Engineer: A tryptophan on a helix stands out at this site on bacterial NADH-quinone oxidoreductase subunit C. The binder is a nanobody, numbered sequentially.

Target: MTLEEIHQKLLTKFPQAVQGIEETVPEKSLKINPEHIISVIRFMKEEMQFETLGDLCGLDYPALPASCVAYHMQSYAHKMVVRLKCYLPRDGASIESVTALFKAANWLEREAFDMFGIRFNGHPELRRILCPEDWVGHPLRKDYQTPDYYNGMPVPLYFDNSNESPAGNAKT

Starting nanobody: QVQLQESGGGLVQPGGSLRLSCAASGDIDSLILMGWYRQSPGKQRELVATITKKGWKLHVYSVKGRFTISRENAKNAWYLQMNSLKPEDTGVYYCHAKDEDDEESWGQGTQVTVSS

This is the structural model for those sequences.
């Protein structure tokens, strides 16, 4: 099964949800209307043998402007991964949670919320995973600046992203 | 259940270096946070550094430029490289893990003593 065949099948089933193929980055992605993400993912899981959520991550595009959620849908039967992308308003970004479909989405959505400020509606307990609950800001947004003070004291925490390789360390 | 085993503690002079290792066994694929805490005499256990499953790192500011957390997925292990050690770094260091269900696991602790 090819990405084009998946695209066509999803377009036939959800003509209002599929926004096209994104072809300019290291890997192709399907652009999905965020309002239909649950229906699309449920169909891929239940009818197309994409039974595993391999990854869910936030992305920040200040120049668009947009936030984005990327979903890595895995099929062992088809021996493939399909990347879905949902673009959201950069400020006030929200999308429906997929925790009802994938247990792994619980912490993955908390990570995207913590790091990028993307809210996931219907998540059972959406709270920060790494930063303190009262931390101001979202460290992986492109315009993030570490504050000088936290609770009236010099900032107690330091994020080190200089050696970060998300693709290499996030694999199963 | 996840079991954690520290190694690498000891006595070192100020300015010296140590490398702590944490080996994890059991249900390790469920871990989402892996880290190090320390407890100085008479104080509460405090975070030193943590690394997420995806590799995002957080350190306390008091160790900036001196300590580095790292993870070796192939060995199910994470490390704390401690350079330029100071007497105030003295304490018991615990490796720590948290799984997808927010269940925490702790090692037994390893003593680090920085003294001339």
């Amino acid at each position: 099964m090819t990405l084009e065949e998946i695209h066509q099948k999803l377009l036939t089933k959800f003509p209002q949800a599929v926004q096209g193929i994104e072809e300019t980055v290291p890997e192709k992605s399907l652009k999905i209307n965020p309002e239909h993400i649950i229906s699309v993912i449920r169909f891929m899981k239940e009818e197309m043998q994409f039974e595993t959520l391999g990854d869910l991550c936030g992305l920040d595009y200040p120049a668009l402007p947009a936030s984005c959620v990327a979903y890595h849908m895995q099929s062992y039967a088809h021996k493939m991964v399909v990347r879905l992308k949902c673009y959201l308003p950069r400020d006030g970004a929200s999308i429906e949670s997929v925790t009802a479909l994938f247990k792994a989405a619980n912490w993955l959505e908390r990570e995207a919320f913590d790091m990028f400020g993307i809210r996931f509606n219907g998540h059972p307990e959406l709270r920060r995973i790494l930063c303190p609950e009262d931390w101001v800001g979202h460290p992986l947004r492109k315009d993030y600046q570490t504050p000088d003070y936290y609770n009236g004291m010099p900032v107690p925490l330091y994020f080190d992203n200089s050696n970060e390789s998300p693709a290499g360390n996030a694999k199963t | 259940q996840v079991q954690l085993q520290e190694s690498g503690g000891g006595l070192v002079q100020p300015g010296g270096s140590l490398r702590l290792s944490c080996a994890a066994s059991g249900d390790i694929d469920s871990l989402i946070l892996m880290g190090w805490y320390r407890q100085s005499p008479g104080k509460q256990r405090e975070l030193v550094a943590t690394i997420t499953k995806k590799g995002w790192k957080l350190h306390v500011y008091s160790v900036k430029g001196r300590f580095t957390i790292s993870r070796e997925n192939a060995k199910n292990a994470w490390y704390l490289q401690m350079n330029s050690l100071k007497p105030e770094d003295t304490g018991v260091y615990y490796c720590h893990a948290k799984d997808e269900d927010d269940e925490e696991s702790w090692g037994q602790g390893t003593q680090v003593t920085v003294s001339s």

Analyst: The structures and binding effects here are computed, and however believable, none is measured. Each mutant is compared with the template, the best design so far.

Engineer: What about K54I/G55S/L58E/D101Y? In CDR2, K54 forms salt bridges with target D55 and E111, G55 grazes target N169, and L58 rests on target L130, L157 and F159. In CDR3, D101 pairs with target K103.

Analyst: This is expected to reduce affinity sharply. No reliable pose emerges, perhaps because two charged anchors vanish and an acid faces a hydrophobic patch.

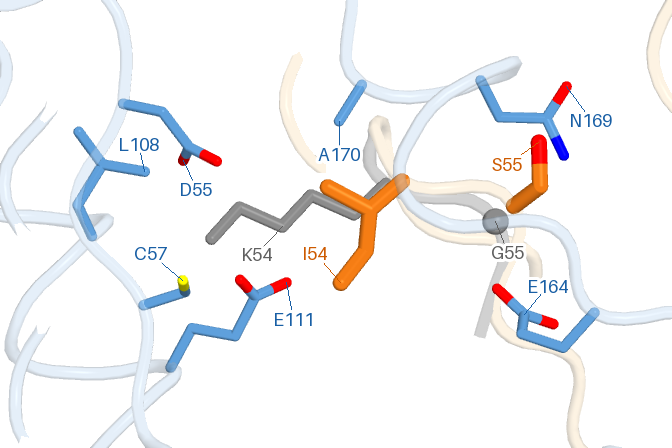
K54I and G55S on the template's pose near target D55 and E111, with old side chains gray, new ones orange and target residues blue. Throughout, dashed lines are the polar contacts of just the one model drawn; the description keeps to bonds found in a majority of the models.

Engineer: And T50I/T52Q/L58N? All three original CDR2 residues touch target L130.

Analyst: It is expected to be a weaker binder, with an uncertain pose. Asparagine may be too polar for the leucine's surroundings.

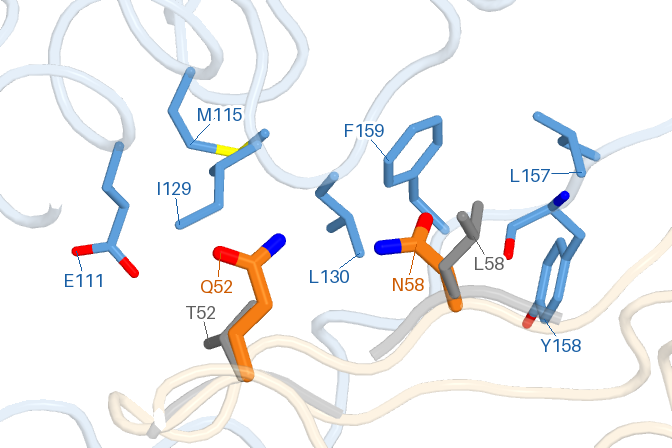
L58N and T52Q on the template's pose near target L130, L157 and F159.

Engineer: K53Y/K54I/H59I? Beside the bridging K54, K53 leans on target W107, while H59 pairs backbones with target Y158.

Analyst: The combination is predicted to be strongly deleterious. It has no dependable placement, and the lost charge at 54 is again a suspect.

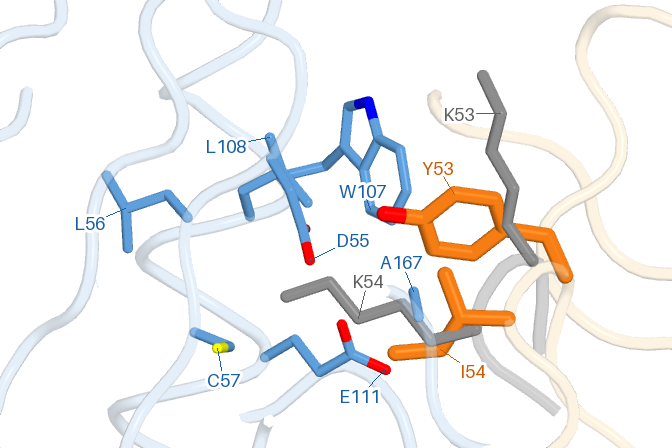
K54I and K53Y near target D55, W107 and E111.

Engineer: K54H/H59E/D102E alters those residues at 54 and 59, plus CDR3's D102, which bridges to target R110 and R127.

Analyst: That is expected to reduce affinity. The pose is unresolved, but histidine, shorter and mostly neutral, probably replaces lysine poorly.

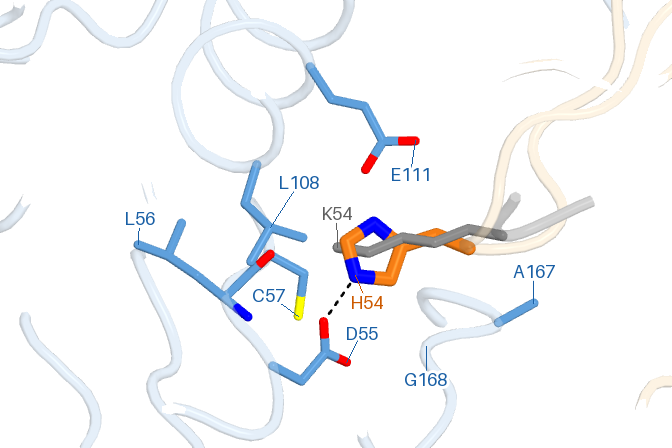
K54H near target D55, L56 and E111.

Engineer: How does K54R/W56Y/L58M fare? Between the charged and hydrophobic contacts at 54 and 58, W56 touches target L140, E164 and P166.

Analyst: It is expected to be a stronger binder and becomes the template. R54 retains both salt bridges and a hydrogen bond to the backbone of target L56, and M58 keeps leucine's partners. Y56 trades target E164 for E111 and M115, possibly fitting better against the helix, though no substitution is isolated.

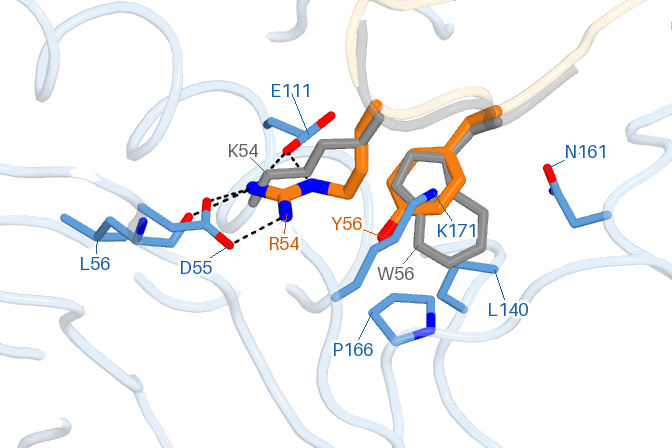
K54R and W56Y near target D55, E111 and L140.

Engineer: K53Y/R54N/M58Y/D102Y? These positions meet the target's W107, acidic pair, hydrophobic patch and two arginines, respectively.

Analyst: A much weaker binder is expected, without a credible pose. Removing the salt bridges at both 54 and 102 could explain it.

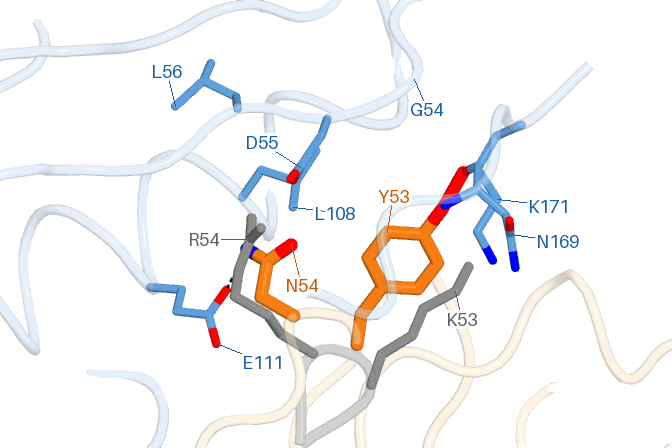
R54N and K53Y near target D55, L56 and E111.

Engineer: What of I32Q/G55N? CDR1's I32 lies against target W107, and G55 has no lasting contact.

Analyst: The pair is predicted to be beneficial and carries forward. Q32 both packs against W107 and hydrogen-bonds to it, plausibly exploiting the indole's polar side, while N55 reaches target E164. Binder L33 also meets W107 as K53 leaves it.

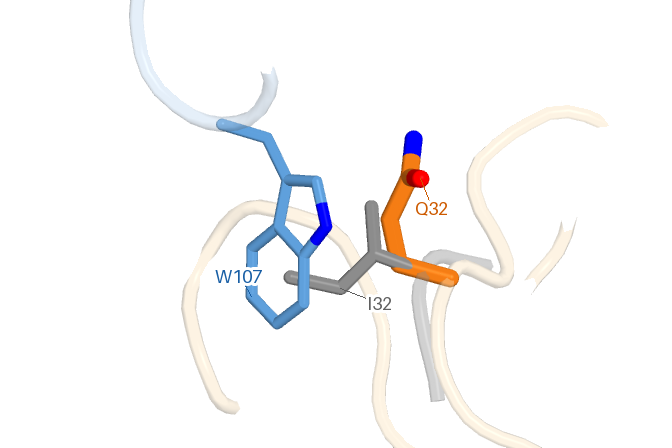
I32Q beside target W107.

Engineer: Y56V/K57Y? Y56 covers target E111, M115 and L140, and K57 pairs backbones with target D160.

Analyst: This mutant is expected to reduce affinity. Y57 still hydrogen-bonds to D160, but the backbone pairing goes, and V56 reaches only L140. Valine is probably too small.

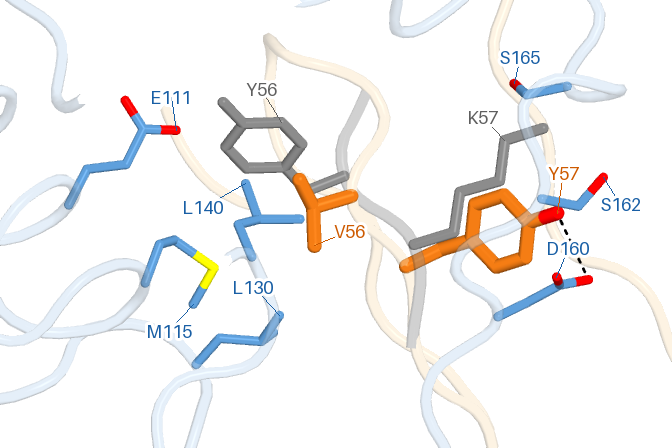
Y56V and K57Y near target M115, L140 and D160.

Engineer: N55S/Y56M/H59Y? N55 touches target E164, Y56 spans the same three residues, and H59 lies along target Y158.

Analyst: It is predicted to be neutral, so the template stays. S55 makes only glancing contacts, M56 meets target M115, L140, F159 and N161, and Y59 keeps the backbone bond. A long nonpolar side chain apparently can replace the ring at 56.

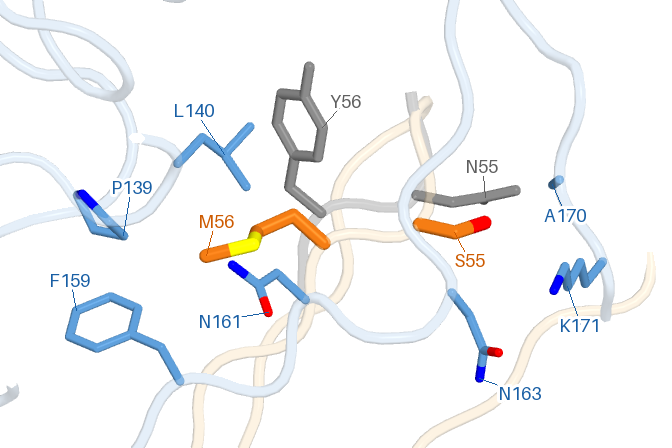
Y56M and N55S near target L140, F159 and N163.

Engineer: I28T/M34S/R54K/H59L? CDR1's I28 and M34 have no persistent target contacts, R54 holds the target's acidic pair, and H59 adjoins target Y158.

Analyst: Together they are expected to enhance affinity, giving a new template. K54 and L59 preserve their predecessors' interactions, while T28 and S34 remain off the interface, so the contacts do not explain the gain.

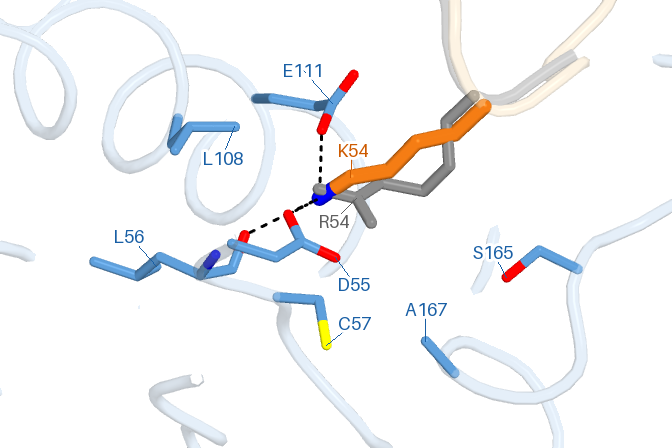
R54K near target D55, L56 and E111.

Engineer: L33Y/T52R? L33 touches target W107, and T52 touches target L130.

Analyst: The change is predicted to be highly deleterious. Y33 adds contacts and R52 bridges to target D55 and E111, but the pose shifts. Q32 loses its hydrogen bond, and K54 its links to target D55 and L56. The larger residues seem to displace existing anchors.

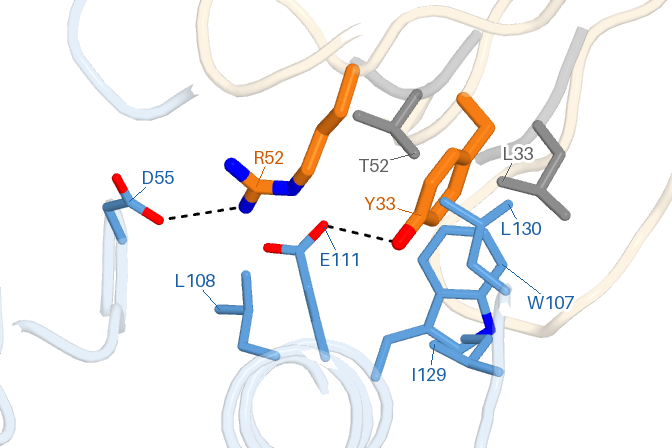
L33Y and T52R near target D55, W107, E111 and L130.

Engineer: Q32L/K54H? Q32 hydrogen-bonds to target W107, and K54 bridges the target's acids.

Analyst: This is expected to be a far weaker binder. L32 merely packs against W107, and H54 offers target D55 and E111 hydrogen bonds instead of salt bridges. A new bond from T52 to E111 apparently cannot compensate.

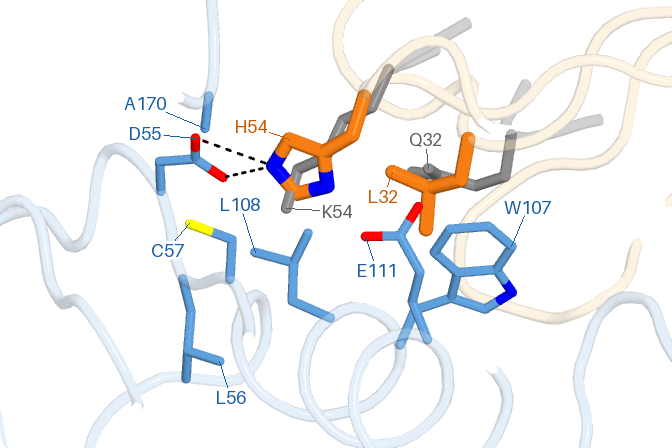
K54H and Q32L near target D55, W107 and E111.

Engineer: T50I/K57Y/L59M/D102L? The originals contact target L130, D160, Y158 and the arginine pair, respectively.

Analyst: They are expected to reduce affinity greatly. I50 still touches L130, but Y57 loses backbone pairing, M59 keeps it without packing, and L102 abandons the arginines for target W107. Those lost salt bridges likely contribute.

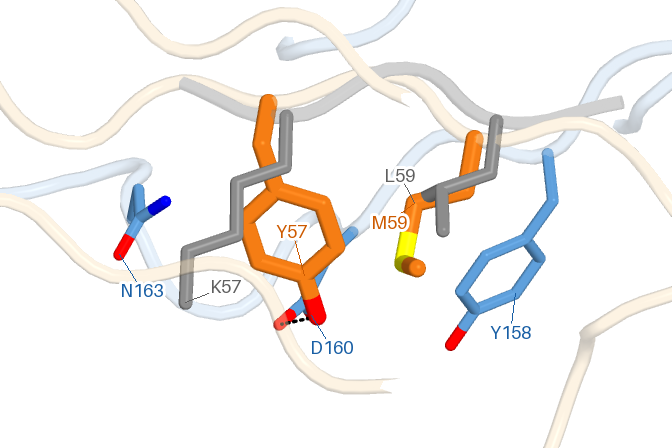
K57Y and L59M near target Y158 and D160.

Engineer: M58E/L59V/D99G? M58 sits on the target's hydrophobic patch, L59 follows target Y158, and CDR3's D99 brushes target W107.

Analyst: A much weaker binder is expected, and no convincing pose appears. As with L58E, burying an acid is a likely cost.

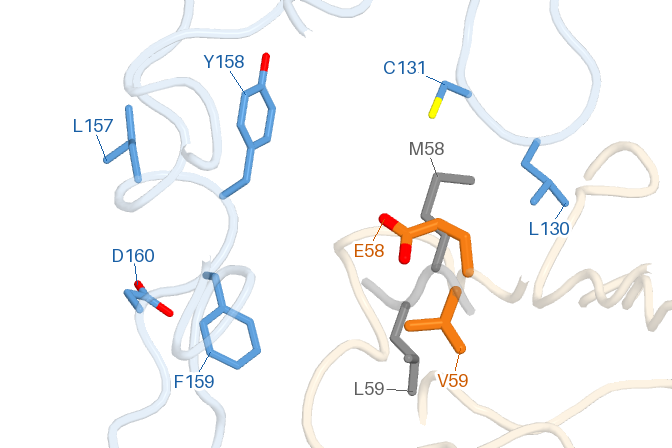
M58E and L59V near target L130, L157, Y158 and F159.

Engineer: L33S/Y56F/L59S/D99N? L33 packs against target W107 and D99 grazes it, Y56 covers target E111, M115 and L140, and L59 meets target Y158.

Analyst: This is predicted to be strongly deleterious. F56, S59 and N99 keep their contacts, but S33 scarcely reaches W107 and Q32's hydrogen bond disappears. A loosened grip on the tryptophan may be responsible.

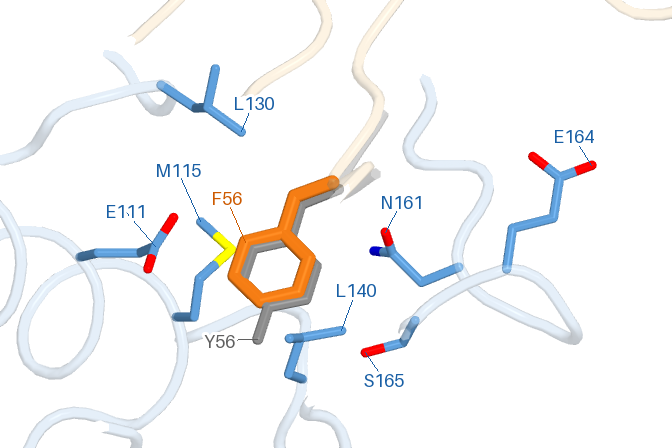
Y56F near target E111, M115 and L140.

Engineer: Q32P/T50L/N55G/Y56R? Q32 bonds to target W107, T50 touches target L130, N55 now skims target N163, and Y56 reaches target E111, M115 and L140.

Analyst: The set is expected to reduce affinity substantially. L50 keeps its contact and G55 has none, while P32 loses the hydrogen bond. R56 forms a salt bridge with E111 as K54 loses its own, suggesting competition.

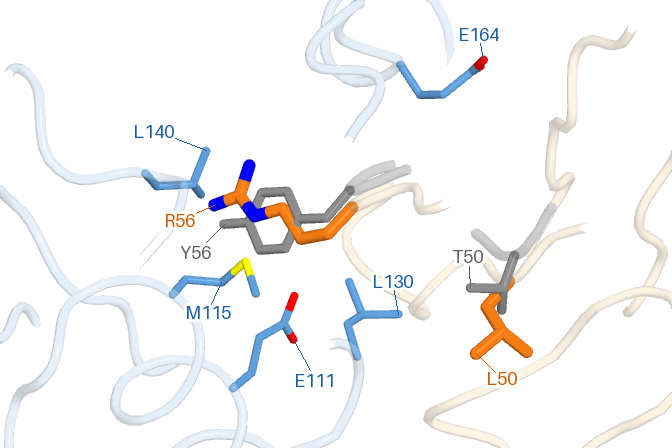
Y56R and T50L near target E111, M115 and L130.

Engineer: Q32T/T50I/L59R? The originals meet target W107, L130 and Y158, respectively.

Analyst: It is expected to be a far weaker binder. Yet T32 retains the hydrogen bond, I50 still meets L130, and R59 adds a salt bridge to target D160. The contacts leave the loss unexplained, although every mutant enlarging T50 fares worse.

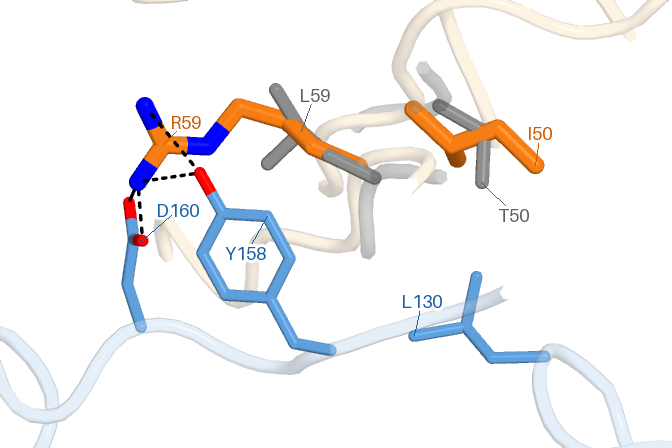
L59R and T50I near target L130, Y158 and D160.

Engineer: Which design is best overall?

Analyst: The template carrying I28T/I32Q/M34S/G55N/W56Y/L58M/H59L, with lysine restored at 54. It is expected to be a much stronger binder than the start, and its interface is confidently modelled.

Final nanobody: QVQLQESGGGLVQPGGSLRLSCAASGDTDSLQLSGWYRQSPGKQRELVATITKKNYKMLVYSVKGRFTISRENAKNAWYLQMNSLKPEDTGVYYCHAKDEDDEESWGQGTQVTVSS

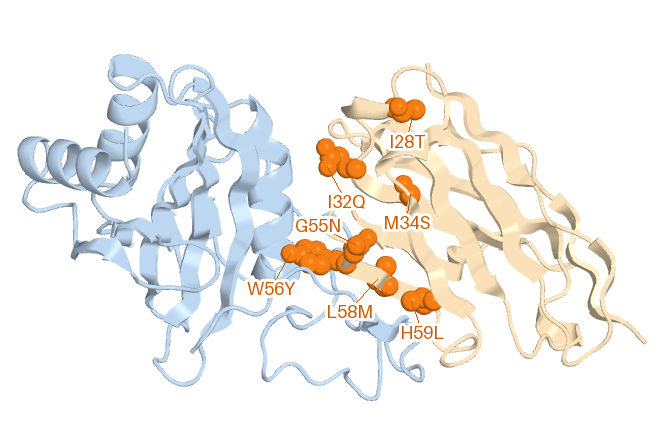
The final complex, with the target pale blue, the binder pale orange and side chains differing from the start as orange spheres.

Engineer: What does this target want from a binder?

Analyst: The predictions favor lysine or arginine at binder position 54 for target D55 and E111, and aspartate at 102 for target R110 and R127. They favor leucine or methionine at 58 on target L130, L157 and F159, with small threonines at 50 and 52. Tyrosine or methionine at 56 covers target M115 and L140, and Q32 with L33 holds target W107. Binder K57, L59 and framework Y61 pair backbones with target D160, Y158 and P156, while K64 packs against Y158.

Because the substitutions come in groups, individual rules remain inferences. The predictions argue against neutralizing 54 or 102, putting polar residues at 58, shrinking 33 or 56, placing tyrosine at 57, and adding arginines that compete with K54 for the target's acids.